# Editing a minibinder against BirA

The target was BirA, the bifunctional biotin ligase/repressor, from an unclassified Candidatus Omnitrophota bacterium.

Target sequence: MLDKLIHFLKSADGYISGEEISRSFNISRAGIWKHIQELRSLGYEFEAVPHLGYKLVSSPDRLFPSEIKFQLKTKKIGEHIIYYDTISSTMDEAFRLAVDGAEEGTVICAEGQSKGRGRLGRTWSSPKGKGIYVSIILRPQVSPNAVSQITLLSAVAVCEAIKNASGLTAAIKWPNDLLINGKKCVGILTEMNAEIDRIKFVTVGIGVNVNTAANQLLPHATSLKNETRQNFSRVELLQEILRRIEYWYLQFQGKGFGEVVEKWKELSSTLGKHIRIVNAGQSIEGKAIDLDEDGGLVIRQDNTGTIIKKMTGDVVQIM

The site comprised the target strand from T190 to E195, the adjoining loop residue I196, and nearby surfaces around F95, R119, V147 and T312.

The 63-residue starting binder: MRHIISAPSKNPKYKELTLEFDADEQTLKQAIEFLRKLGESRKDPEEELEKFRKIIRKYLGDQ

Structure prediction before any mutation:
């Protein structure tokens, strides 16, 4: 009922009479008033004018499924949205639901996370109402060896979404960090359940520092708000993230990884730089010269000139 | 990052062999190939699975 009423009011150009709402939803005028008061308690603002009816003035900056779905127009991603005010981690919930058979395109979002996860056991600071904390369930028809390609396409998608929604240019630090002016703004994680020759599912976790205040950010992190000194709609940004992820996900499955590679190279903060990669207790220094067709970072080593490829690792030095 | 990978087993005591590790995907390709080969063997897989888990932990160097 409330979701349909919000959709009806958001679609309108101006006031909708109480009589029109009453007819459309088969509810009394008292019932309408009660639902409007419920929506006000959630942060929605309305003008109510006698003889004209109700007009939605503003929606709260909350990741309610009805807000995210409004004019989303994706084919699958976001068809089912599961919302939490606070949860331990959207990744843990997404993995659990995917094991239980949740469909491809199911999105788990939360206003805040108490145990947000980063790579290598690190935490992702997830203050309530300030960032985007989402996980997406995918069931790609590709080899398990391709899971890193899903991380990379997600990075491209989020960079495009940030540009479209904010005008800011994010750059990709291989393999999964997005930077604005050299500081981390987005983290992307993937987890997989697979048989040796097919993927059962992948969960993609995305954390974006949108309106996060400086005192809630780690020393090497930033937010869209911190970079621009203005607040952004988390709903509009999340909608754009979901649209761009679906575009690249479908492109990847239909035409392979090549177009993702080309776009990734345009967005890279790693290519062309002298880097140090740490992997499994060993470090390699060299120039990052390319991203190859499977998503590996191609490096020319300093000491030998030998060209090697790394599929994963931590880039700890960029010059 | 949690990866769960399973393979069929020719040992009739096992419906499938499963390997779970909470690590960066650095060893993913190796884990897939190891589990495939182990599933093709009729030997008892438990000792080999434990050996591989120890190698993963040592190779990654971080817990």
């Amino acid at each position: 009922m409330l979701d349909k009423l919000i959709h009806f009011l958001k679609s309108a150009d101006g006031y909708i009479s109480g009589e029109e709402i009453s007819r459309s939803f088969n509810i009394s005028r008292a019932g309408i008033w009660k639902h409007i008061q419920e929506l006000r308690s959630l942060g929605y603002e309305f003008e109510a004018v006698p003889h004209l009816g109700y007009k939605l003035v503003s929606s709260p900056d909350r990741l309610f499924p009805s807000e995210i779905k409004f004019q989303l127009k994706t084919k699958k991603i976001g068809e089912h949205i599961i919302y939490y005010d606070t949860i331990s981690s959207t990744m843990d919930e997404a993995f659990r639901l995917a094991v239980d058979g949740a469909e491809e395109g199911t999105v788990i979002c939360a206003e805040g996370q108490s145990k947000g996860r980063g790579r290598l056991g690190r935490t992702w600071s997830s203050p309530k109402g300030k960032g985007i904390y989402v996980s997406i369930i995918l069931r790609p028809q590709v080899s398990p060896n391709a899971v890193s390609q899903i991380t990379l396409l997600s990075a491209v998608a989020v960079c495009e979404a940030i540009k479209n929604a904010s005008g800011l240019t994010a750059a990709i630090k291989w393999p999964n960090d997005l930077l604005i002016n050299g500081k981390k703004c987005v983290g992307i994680l993937t987890e997989m359940n697979a048989e040796i020759d097919r993927i059962k599912f992948v969960t993609v976790g995305i954390g974006v520092n949108v309106n996060t205040a400086a005192n809630q950010l780690l020393p090497h992190a930033t937010s869209l708000k911190n970079e621009t000194r203005q607040n952004f709609s988390r709903v509009e940004l999340l909608q754009e993230i979901l649209r761009r992820i679906e575009y690249w996900y479908l492109q990847f499955q239909g035409k392979g990884f090549g177009e993702v590679v080309e776009k990734w190279k345009e967005l890279s903060s790693t290519l062309g730089k002298h880097i140090r990669i740490v992997n499994a207790g060993q470090s390699i220094e060299g120039k990052a010269i390319d991203l190859d067709e499977d998503g590996g970072l191609v490096i020319r080593q300093d000491n030998t000139g030998t060209i090697i490829k790394k599929m994963t690792g931590d880039v700890v030095q960029i010059m | 990052m949690r990866h769960i990978i399973s393979a069929p087993s020719k040992n009739p005591k096992y419906k499938e062999l499963t390997l779970e590790f909470d690590a960066d995907e650095q060893t993913l390709k190796q884990a897939i190939e190891f589990l495939r080969k182990l599933g093709e063997s009729r030997k008892d897989p438990e000792e080999e699975l434990e050996k591989f888990r120890k190698i993963i932990r040592k190779y990654l160097g971080d817990q």

All structures here, and all gains or losses in binding, were computed rather than measured. Each variant was made from the running best and compared with it.

## I5M/S6R/D24E

These edits changed two residues in the binder's first strand and one in a loop. The starting design had no reliable placement on BirA, so their original contacts were unknown. With the edits applied, binding was predicted to weaken. The variant could not be placed reliably either, leaving no contacts to explain the result, and it was dropped.

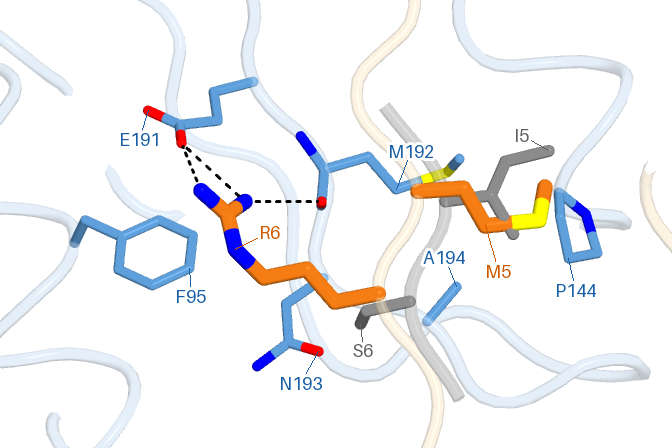
S6R and I5M near target F95, P144 and E191 to A194, with the old binder laid onto the new pose, old side chains gray, new ones orange and target residues blue. The close-ups each come from a single predicted structure, whose polar contacts are dashed; the description keeps to bonds found in a majority of the models.

## M1K/I5W

This variant put lysine at the binder's N-terminus and tryptophan in its first strand, again replacing residues with no known partners. Against the running best, the computed outcome was negative for binding. Its position remained uncertain, so the cause was unclear, and the starting design stayed.

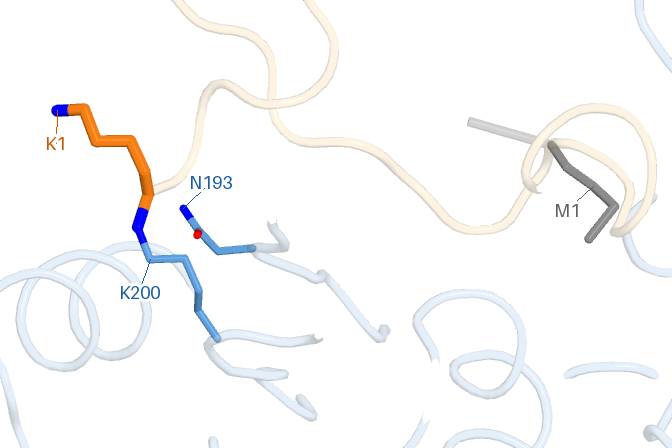
M1K near target N193 and K200, with the old binder laid onto the new pose.

## K58F

Binder K58, a second-helix residue whose contacts were unknown, became phenylalanine. Under this variant, interaction with the target was predicted to be favoured, and the edit was kept.

The binder now had a defined pose, with its first strand paired against the target strand. F58 itself made no consistent contact at this stage, so the benefit may have been indirect, perhaps through better packing of the helix.

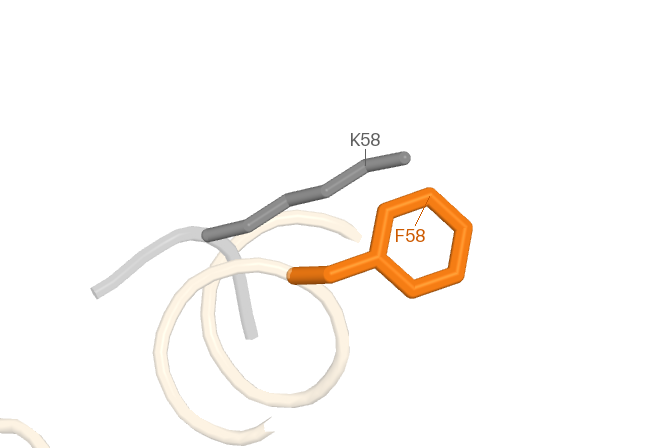
K58F, with the old binder laid onto the new pose and no target residue close enough to draw.

## I5P/L35P

Prolines replaced binder I5, which rested against target I196, and first-helix L35, which only grazed it. The short version: likely much worse binding.

The discarded variant had no dependable pose. Proline lacks a backbone NH and restricts backbone geometry, so it could have disrupted the strand, the helix or both.

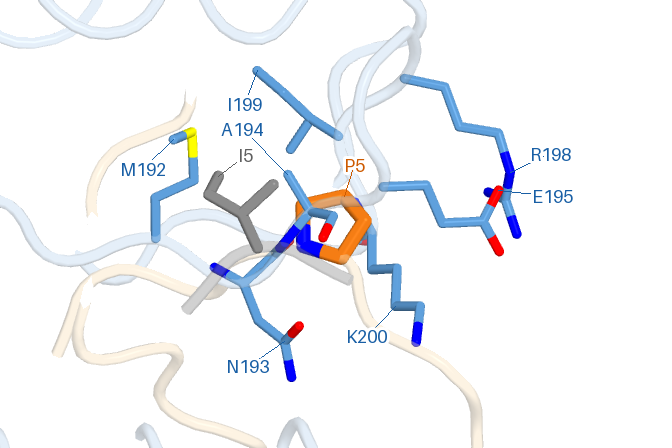
I5P near target M192 to E195 and R198 to K200, with the variant laid onto the earlier pose.

## R2L/R36S/L60I

In the binder's first strand, R2 touched target F95, formed a salt bridge and a hydrogen bond with E191, and paired its backbone with M192, though it lay near the like-charged R117. Binder R36, in the first helix, contacted target I196, while L60, in the second, brushed A280. Given these edits, the binder was expected to bind far worse.

The pose became uncertain and the edits were dropped. Leucine could not replace arginine's salt bridge, a plausible cause, although R2L was never tested alone.

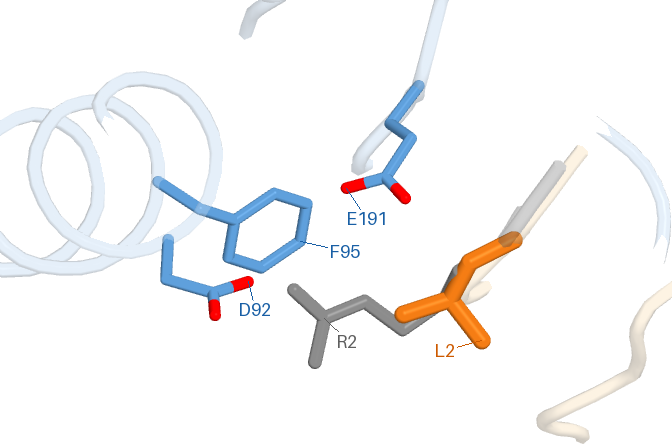
R2L beside target D92, F95 and E191.

## H3K/I4H

Further along the binder strand, H3 lay against target E191 and M192. Binder I4 contacted target F95 and N193 and made backbone hydrogen bonds with M192 and A194. Introducing H3K/I4H gave much looser predicted binding.

This variant also lost its defined placement and was set aside. Polar histidine may have suited target F95 less well than isoleucine, and lysine may have fitted poorly against M192, but their effects could not be separated.

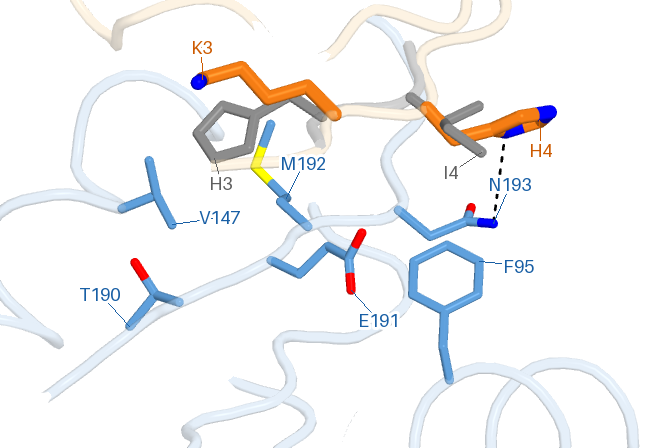
I4H and H3K beside target F95, V147 and T190 to N193.

## I5Y/A7V/E16F

Binder I5 and A7 both leaned on target I196, while E16, in the second strand, skimmed target K200. With all three replaced, modelled binding weakened sharply.

No trustworthy pose remained, and the edits were discarded. Bulky tyrosine or branched valine may have crowded target I196, though E16F could also have contributed.

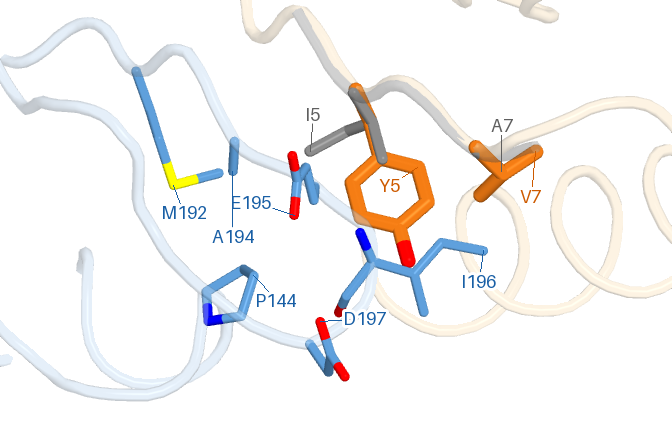
I5Y and A7V near target P144, M192 and A194 to D197, with the variant laid onto the earlier pose.

## K29D/Y59F

Neither K29 in the binder's first helix nor Y59 in its second had a lasting target contact. Compared with the running best, K29D/Y59F was computed as positive for binding, and both edits joined K58F.

D29 just reached target N145, while F59 had no regular partner yet. So little contact hardly explained the gain, which could have come from the charge reversal or the removal of tyrosine's hydroxyl.

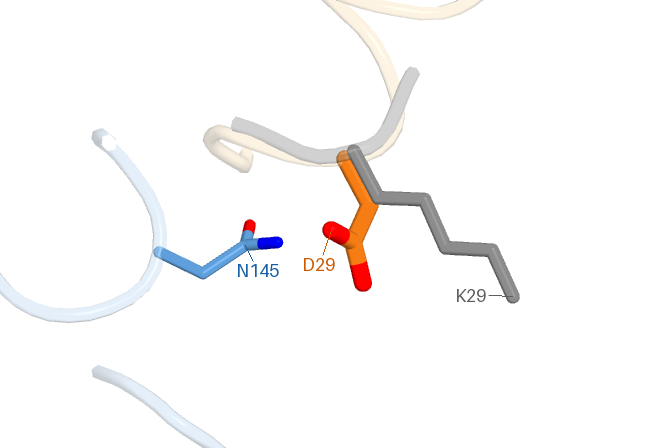
K29D beside target N145.

## A31V

Binder A31, a first-helix residue with no persistent target contact, became valine. The prediction favoured interaction under this variant, and it was carried forward.

V31 did not engage BirA either. Its extra methyl groups may have filled space within the binder and steadied the fold.

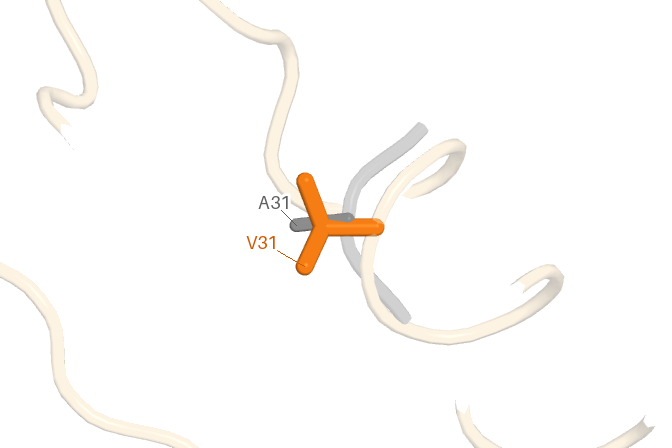
A31V, with no target residue close enough to draw.

## H3F/E25T/R36E

Binder H3 lay against target E191 and M192, loop residue E25 grazed target A280, and R36 touched target I196. In short, these edits meant likely better binding, and all three were kept.

The pose shifted. F3 settled against target V147 and M192, T25 met target L120, and E36 had no stable partner. Binder M1 traded target R119 and L189 for V147 and T190, binder A23 gained target T312, and R2 lost its backbone hydrogen bond to target E191.

Phenylalanine plausibly suited the hydrophobic V147/M192 patch better than histidine or the lysine tried earlier, but the gain belonged to the three edits together.

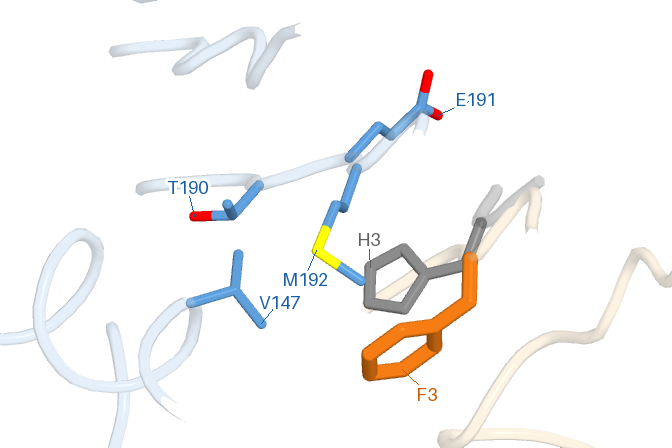
H3F beside target V147, T190, E191 and M192.

## K15D/L28M/S41A

Binder K15 sat in a loop, and L28 and S41 in the first helix, all without sustained target contact. Given these edits, the binder was expected to bind about the same. The replacements also stayed out of the interface, probably explaining the flat result, and were not kept.

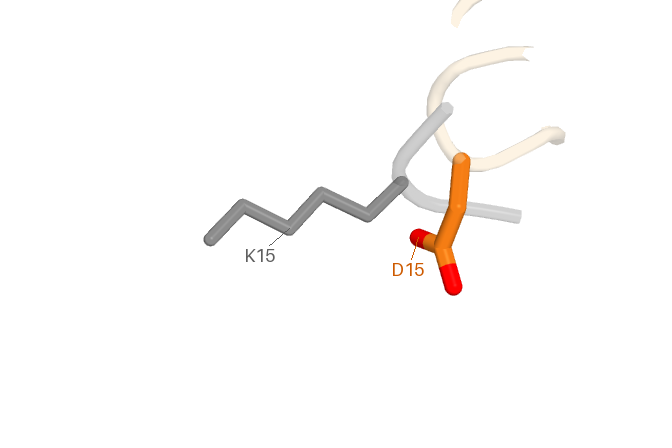
K15D, with no target residue near enough to show.

## A7N

Binder A7, whose methyl group rested on target I196, became asparagine. Introducing this single edit produced far looser modelled binding, so alanine stayed.

N7 held no consistent contact, and a backbone hydrogen bond that binder F59 had by then formed with target T312 disappeared. A larger, polar side chain probably fitted poorly against I196. The earlier variant containing A7V was also consistent with limited room here.

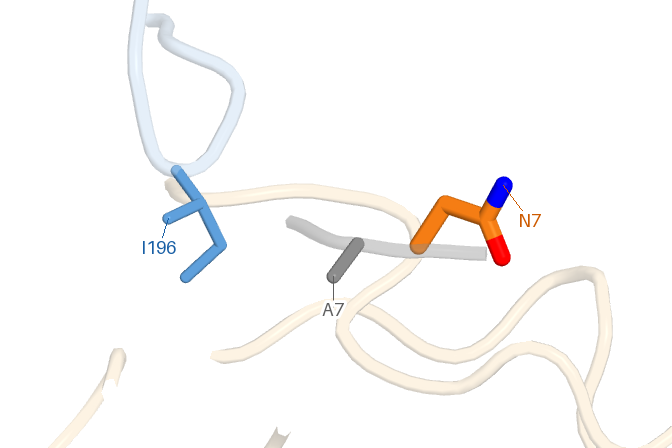
A7N beside target I196.

## Q30E

Binder Q30, in the first helix, had no regular target partner. With Q30E applied, binding was predicted to persist essentially unchanged. Glutamate found no partner either, so the added charge apparently mattered little, and the running best stood.

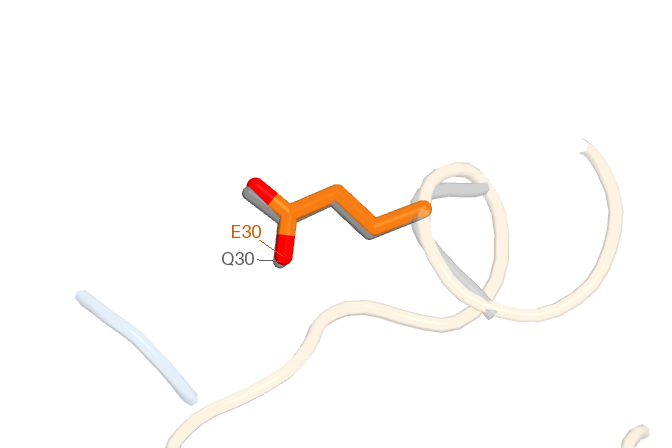
Q30E, with no target residue within drawing distance.

## S6K

Binder S6, whose backbone hydrogen-bonded to those of target A194 and I196, became lysine. Against the running best, the computed outcome was strongly negative for binding, and serine stayed.

K6 preserved those bonds, but binder R2 lost its salt bridge to target E191, and I4 lost contact with target N193. The long, charged side chain may have disturbed how the rest of the strand sat.

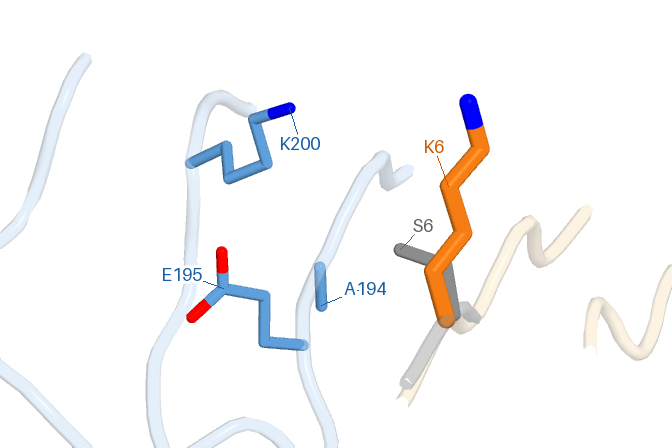
S6K beside target A194, E195 and K200.

## The overall best and what BirA wants

The best design carried H3F/E25T/K29D/A31V/R36E/K58F/Y59F. It had a confidently modelled interface and was predicted to bind far better than the start.

Final sequence: MRFIISAPSKNPKYKELTLEFDADTQTLDQVIEFLEKLGESRKDPEEELEKFRKIIRFFLGDQ

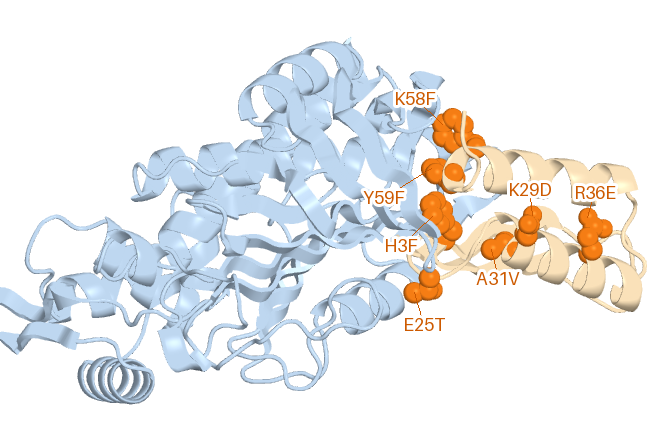
The final complex, with the target pale blue, the binder pale orange and side chains that differ from the start as orange spheres.

The predictions favoured a binder strand paired through positions 2, 4 and 6 with the backbone of target M192, A194 and I196. Its preferred side chains were arginine at 2 for target E191, an aromatic at 3 for V147 and M192, isoleucines at 4 and 5 for F95 and I196 respectively, and small residues at 6 and 7. Only the last two positions were tested singly.

In the final model, binder K51, F52 and I55 also gathered around target I196. Although neither had steady contacts when introduced, F58 now met target N145, D294 and M311, and F59 met P144, N145 and V147. Acidic binder residues D24 and D62 formed salt bridges with target R119 and K310, and binder Q63 paired its backbone with target K309.

The predictions therefore favoured keeping the strand pairing, with hydrophobic packing beside it and complementary charges in the loops. They argued against lysine at 6 and asparagine at 7 and, less directly, against prolines in the strand or helix and replacement of R2, I4 or I5.